User: The target is formate dehydrogenase subunit delta from Gammaproteobacteria, possibly just one domain of it.

Target sequence: MSEQQLSNLIKMLEQIIANNLHQGEAAEVAEVAATHVHNFWARSMKQLIINLANTHPEQLSTVALQAVVLLQAKSVGQPASFNP

Starting nanobody: QVQLQESGGGLVQAGGSLRLSCAVSGSTFSDYDMGWYRQAPGKQREFVASIDTGGTPLYRDSVKGRFTISRDNAKNTVYLQMNSLKPEDTAVYYCNAKEGDYYSYEGGKSYWGQGTQVTVSS

Predicted complex (target, then binder):
């Protein structure tokens, strides 16, 4: 995976946060961002940003890290590619 | 330079408790978001808990209600109180200090400790 692809995912996540600052406190912003990523990002993109949060948290803002932690919780109960 | 030293790990039976400490030297502790991560053999490192510069905690879902993170800025130390331990909690626990860019990343750094082993026997 290229450095440019990961950098673009970080910028996308930060833009989602920036566009949602009106939602309230940091927890509300992080939840909205996590929900957006959960619903709209490809599985491979979600996996990359989660791995980044676990290995290089310094590349995420405080609120972005909160969003990814929430994203990870939303993903734990879902089987891959199945929704009968 | 900035140094992080974990302590408090050990062997404990399931249901038991441990308290981890991470002392930070060589920089301004109050400027960092502090975190705990863990890595079990053959697995990737995973987030456990963090506490931001304002003292707001965040937990991985599987440890909520069992683990408590806290910080003491006067002692430059972050703590992880681990209660109701399970064998699944067995891992090396790492302390992380990251610069607190709150809403957007602006080129911050982070630092890692060497880790402390936690082993929970069934």
């Amino acid at each position: 995976m290229s450095e440019q692809q990961l950098s673009n995912l970080i910028k996308m996540l930060e833009q989602i946060i920036a566009n949602n600052l009106h939602q309230g406190e940091a927890a509300e912003v992080a939840e909205v961002a996590a929900t957006h990523v959960h619903n709209f990002w490809a599985r491979s993109m979600k996996q990359l940003i989660i791995n980044l949060a676990n290995t290089h948290p310094e590349q995420l803002s405080t609120v972005a890290l909160q969003a990814v932690v929430l994203l990870q919780a939303k993903s734990v109960g879902q089987p891959a590619s199945f929704n009968p | 330079q900035v140094q992080l030293q974990e302590s408090g790990g050990g062997l404990v039976q399931a249901g038991g408790s441990l308290r981890l400490s991470c002392a930070v030297s060589g920089s301004t502790f109050s400027d960092y978001d502090m975190g705990w991560y863990r890595q079990a053999p053959g697995k990737q490192r995973e987030f456990v808990a963090s506490i931001d510069t304002g003292g707001t905690p965040l937990y991985r879902d599987s440890v909520k209600g069992r683990f408590t993170i806290s910080r003491d800025n006067a002692k430059n130390t972050v703590y992880l109180q681990m209660n109701s331990l399970k064998p699944e909690d067995t891992a090396v626990y790492y302390c992380n200090a990251k610069e607190g860019d709150y809403y957007s990343y602006e080129g911050g750094k982070s630092y890692w400790g060497q880790g402390t082993q936690v082993t929970v026997s069934s």

Where is the site?

Reply: It is a mostly helical surface around target Asn54 to Val69, including a short loop at Leu60 and Ser61. The nanobody meets it mainly with CDR3 and framework residues. All structures and binding changes here are computed predictions, not measurements. Numbering is sequential along each chain rather than following an antibody scheme.

User: Substitutions are in the binder, and each trial is compared with the running best. What does Lys98Ser do?

Reply: Lys98Ser gives a large predicted loss. In CDR3, Lys98 lies against target Pro57 and Glu58 and hydrogen-bonds to the Leu60 backbone. The variant cannot be placed reliably, perhaps because serine lacks that reach.

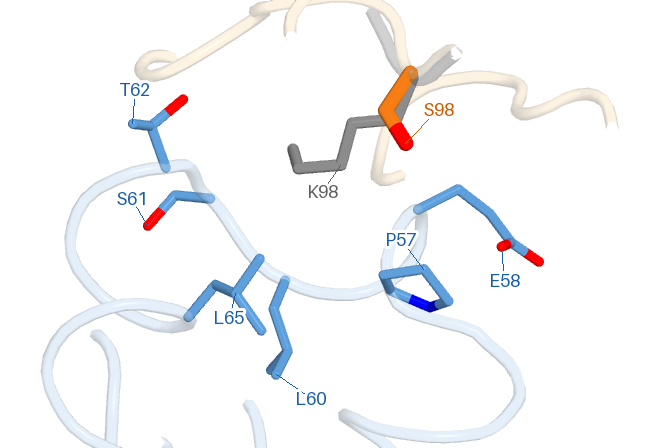
Lys98Ser, with the old side chain gray, the new one orange and target residues, including Pro57, Glu58 and Leu60, blue. Throughout, dashed lines are the polar contacts of just the one model drawn; a bond that most other predictions lack is treated as absent in the text.

User: And Ser110Asn?

Reply: Ser110Asn brings a large predicted loss. This CDR3 serine touches and hydrogen-bonds to target Glu58. Asparagine can also donate a hydrogen bond but may be too long; its placement is uncertain.

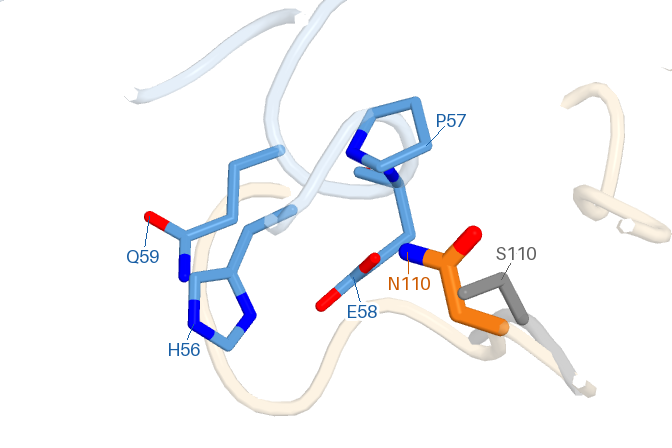
Ser110Asn beside target Pro57 and Glu58.

User: What about Asp52Thr in CDR2?

Reply: The predicted loss for Asp52Thr is large. Asp52 only grazes target Thr62, and the variant has no dependable model, so the contacts offer no explanation.

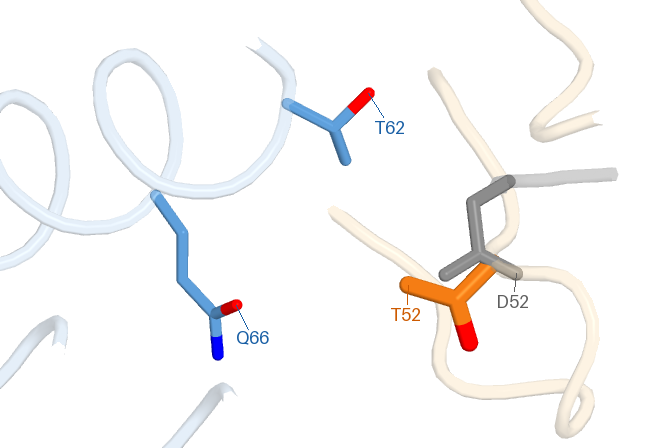
Asp52Thr near target Thr62 and Gln66.

User: Tyr103His with Gly108Asp?

Reply: Together they produce a large predicted loss. In CDR3, Tyr103 rests on target Leu21 and Val63, whereas histidine hydrogen-bonds to target Glu14. Asp108 brings negative charge close to target Glu58. Binder Arg45 gains a hydrogen bond, but Asp101 loses one. Lost hydrophobic contact and charge repulsion could both contribute.

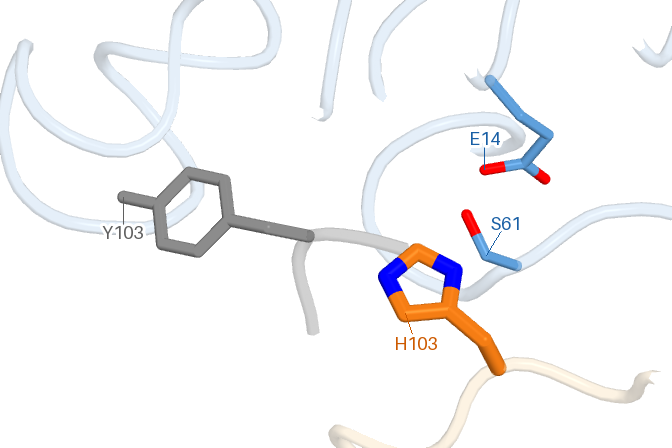
Tyr103His with target Glu14 and Ser61.

User: How does Asp101Arg fare?

Reply: Asp101Arg shows a large predicted loss. This CDR3 position keeps its backbone hydrogen bond with target Thr62, while binder Tyr102 leaves target Ala26. The charge reversal may matter, but the contacts do not show how.

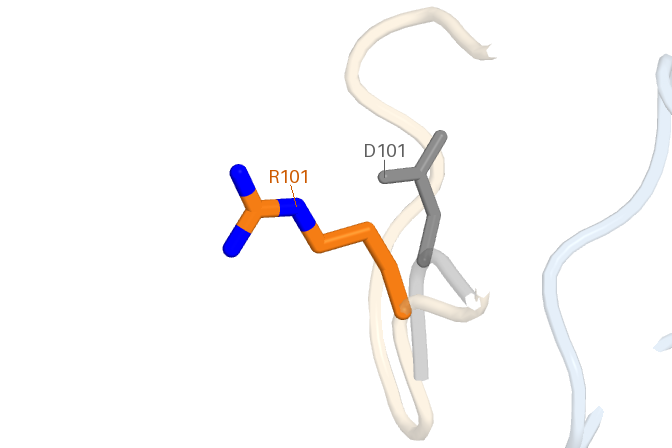
Asp101Arg, with no target residue close enough to draw.

User: What happens with Lys98Tyr?

Reply: Lys98Tyr leads to a large predicted loss, with no trustworthy bound arrangement. A rigid ring probably cannot mimic the flexible lysine reaching past target Pro57 to the Leu60 backbone.

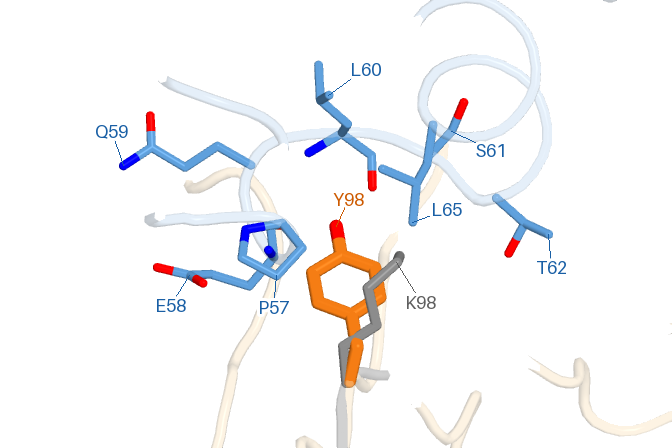
Lys98Tyr among target Pro57, Glu58 and Leu60.

User: And Tyr103Gly?

Reply: A large predicted loss follows Tyr103Gly. Glycine gives up the packing against target Leu21 and Val63. Its neighbours find new contacts, but binder Asp101 loses its bond to target Thr62. As with histidine, leaving that hydrophobic patch may unsettle the loop.

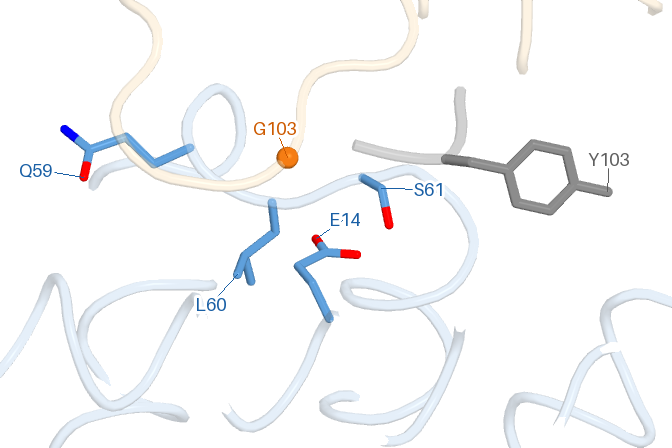
Tyr103Gly near target Glu14, Gln59, Leu60 and Ser61.

User: Gly100Phe?

Reply: Gly100Phe comes out as a large predicted loss. This CDR3 glycine just brushes target Thr62. The variant's position is unresolved, but the loop may lack room for a ring or need glycine's flexibility.

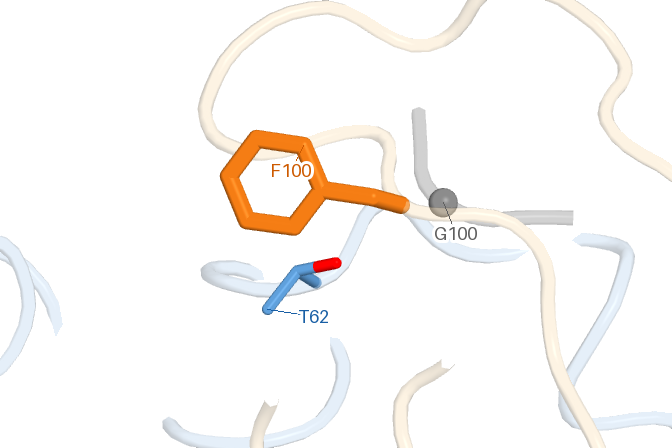
Gly100Phe beside target Thr62.

User: What about Asn96Gln plus Ser110Val?

Reply: The pair gives a large predicted loss and no reliable complex. Asn96, at the base of CDR3, hardly reaches target Pro57. Valine lacks the hydroxyl that Ser110 offers target Glu58, though either substitution could be responsible.

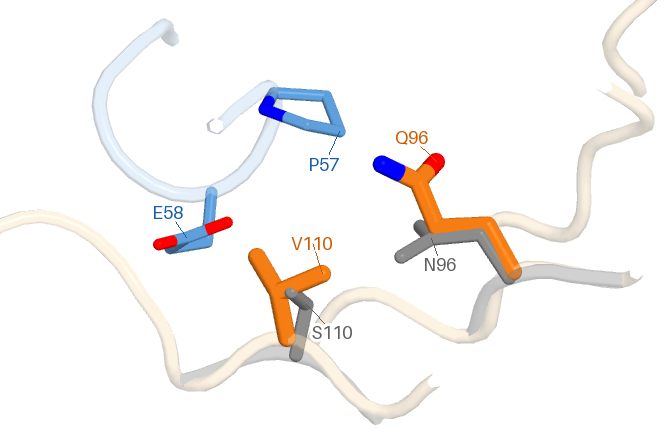
Asn96Gln and Ser110Val by target Pro57 and Glu58.

User: And Gly108Asp with Ser110Arg?

Reply: Their predicted loss is large. Arginine could in principle pair with target Glu58, but no convincing arrangement emerges. Bulk replacing the small serine, or an added acid near that glutamate, may be the cause.

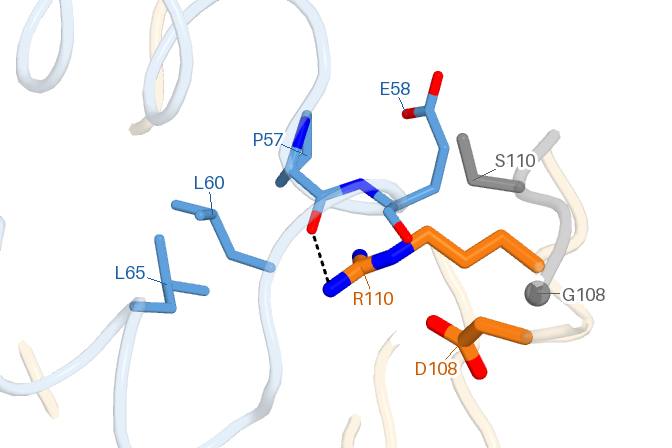
Gly108Asp and Ser110Arg around target Pro57, Glu58 and Leu60.

User: What does Tyr102Lys do?

Reply: Tyr102Lys yields a predicted gain and becomes the running best. The CDR3 tyrosine lies against target Ala26, Thr62 and Val63; lysine keeps only the packing and backbone bond with Val63. Elsewhere, binder Lys98 reaches target Leu65, and framework Trp112 reaches target Thr55. A flexible side chain may let the interface settle differently.

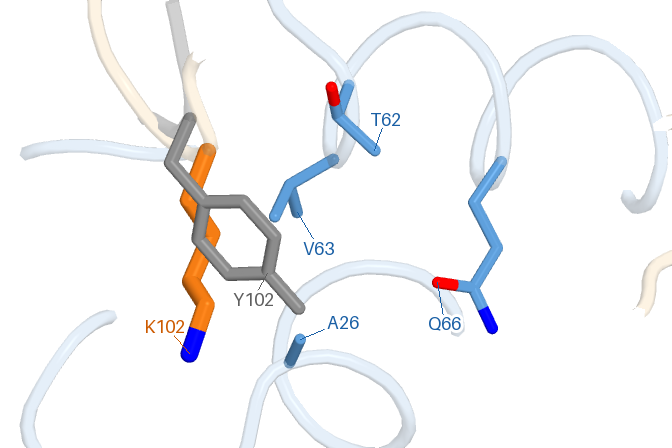
Tyr102Lys with target Ala26, Thr62 and Val63.

User: How does Lys98Tyr fare on this background?

Reply: Lys98Tyr is again a large predicted loss. It removes the lysine spanning target Pro57, Glu58, Leu60 and now Leu65, and leaves the binding geometry uncertain. Bulk alone seems no replacement.

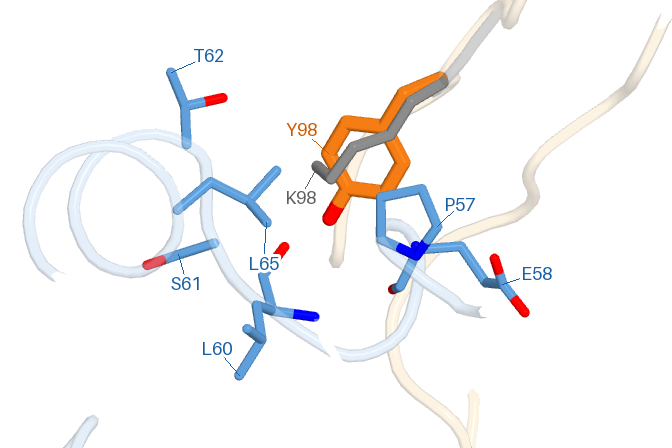
Lys98Tyr near target Pro57, Leu60 and Leu65.

User: Asp33Thr together with Tyr103Trp?

Reply: This trial gives a large predicted loss. Tryptophan keeps tyrosine's current contacts with target Ile17, Leu21 and Val63, adding Ala26 and Val29. However, hydrogen bonds to target Thr62 disappear from both CDR1 position 33 and binder Asp101. Broader packing may not repay those bonds, although the two effects are not separated.

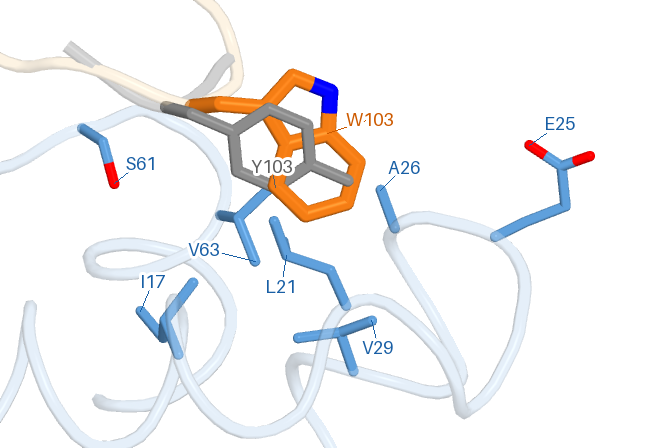
Tyr103Trp among target Ile17, Leu21, Val29 and Val63.

User: And Lys102Thr?

Reply: Lys102Thr causes a large predicted loss. Threonine stops packing against target Val63, yet adds backbone bonds to target Ser61 and Thr62. These contacts do not settle the reason; lysine's charge or unbranched shape might matter.

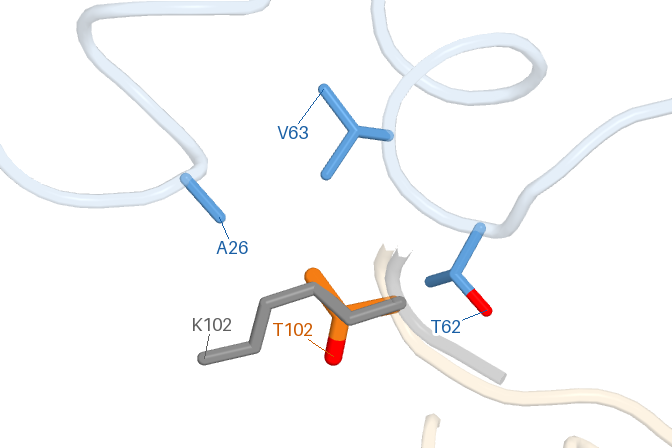
Lys102Thr beside target Ala26, Thr62 and Val63.

User: What about Gly100Leu?

Reply: For Gly100Leu the prediction is a large loss, without a well-defined complex. Like phenylalanine, leucine may crowd or stiffen the loop where glycine skims target Thr62.

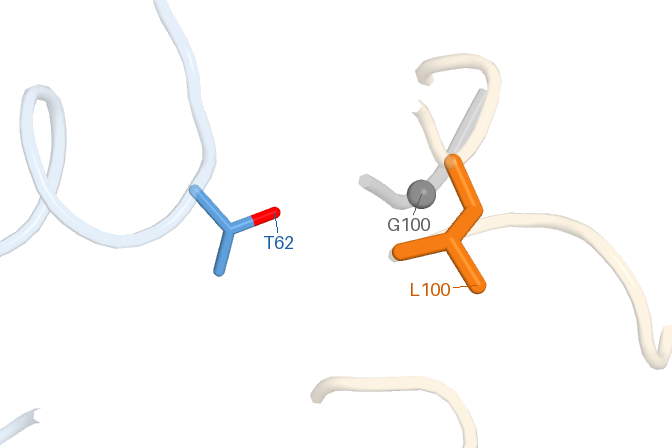
Gly100Leu next to target Thr62.

User: Ser104Glu?

Reply: Ser104Glu gives a predicted loss, milder than the preceding ones. Either residue at this CDR3 position scarcely meets target Ser61. Binder Tyr105 picks up target Gln59, but binder Lys98, Lys102 and Tyr103 lose packing with target Leu65, Val63 and Ile17 respectively, suggesting an indirect effect on the loop.

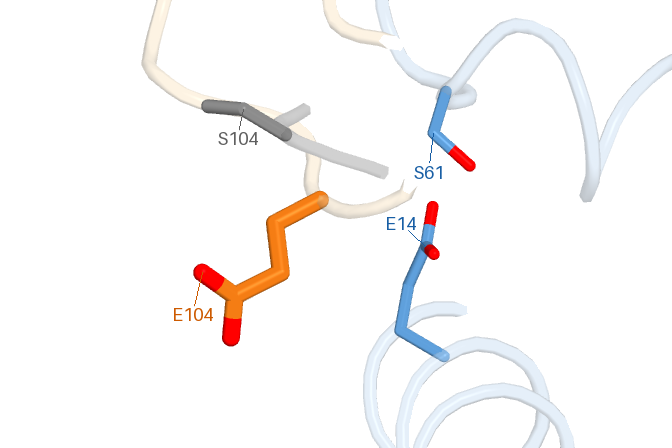
Ser104Glu near target Glu14 and Ser61.

User: How about Lys98Phe with Tyr103Gly?

Reply: The combination brings a large predicted loss and cannot be positioned with confidence. Phenylalanine cannot supply lysine's hydrogen bond to target Leu60, and glycine cannot cover target Ile17, Leu21 and Val63. Both plausibly contribute.

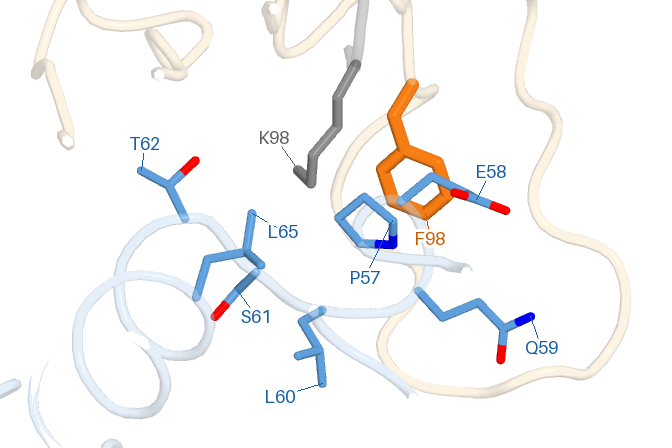
Lys98Phe with target Pro57, Glu58 and Leu60.

User: And Tyr105Val with Glu106Arg?

Reply: These CDR3 substitutions give a predicted gain, and both join the running best. Valine keeps tyrosine's packing against target Leu60 and Ser61, trades that against Ile10 and Glu14 for Gln59, and bonds to Glu14 through its backbone. Other contacts shift: binder Tyr103 gains a backbone bond to target Ser61, while binder Lys102 loses its packing with target Val63. Neither residue at binder position 106 holds a lasting contact, though arginine might suit this acidic neighbourhood from a distance. Neither substitution can be credited alone.

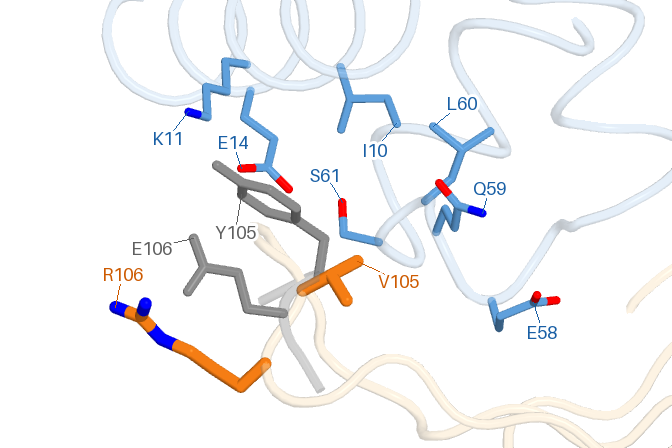
Tyr105Val and Glu106Arg near target Glu14, Gln59, Leu60 and Ser61.

User: Which design is best overall?

Reply: The one carrying Tyr102Lys, Tyr105Val and Glu106Arg, with a large predicted gain over the start and a confidently modelled interface.

Final sequence: QVQLQESGGGLVQAGGSLRLSCAVSGSTFSDYDMGWYRQAPGKQREFVASIDTGGTPLYRDSVKGRFTISRDNAKNTVYLQMNSLKPEDTAVYYCNAKEGDKYSVRGGKSYWGQGTQVTVSS

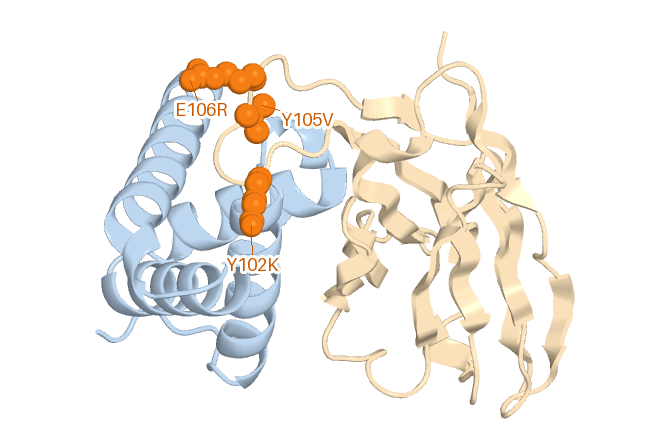
The whole final complex, with the target pale blue, the binder pale orange and the side chains that differ from the start as orange spheres.

User: What does this target want from a binder?

Reply: The predictions favor a CDR3 whose backbone hydrogen-bonds along target Ser61 to Val63. Around it, they favor a long, flexible Lys98 reaching the target Leu60 backbone, a small hydroxyl at Ser110 for target Glu58, and Tyr103 covering target Leu21 and Val63. The best design also keeps Asp33 bonded to target Thr62. Framework Tyr37, Phe47 and Trp112, never varied here, provide aromatic packing across target Asn54, Pro57 and Val69.

In the binder, the predictions also favor lysine at 102, and valine at 105 paired with arginine at 106. They argue against bulk at Gly100, serine or rings at 98, larger residues at 110, and the tested replacements of Asp52 and Asp101. Added acid is disfavored at 104 and possibly at 108, beside target Glu58.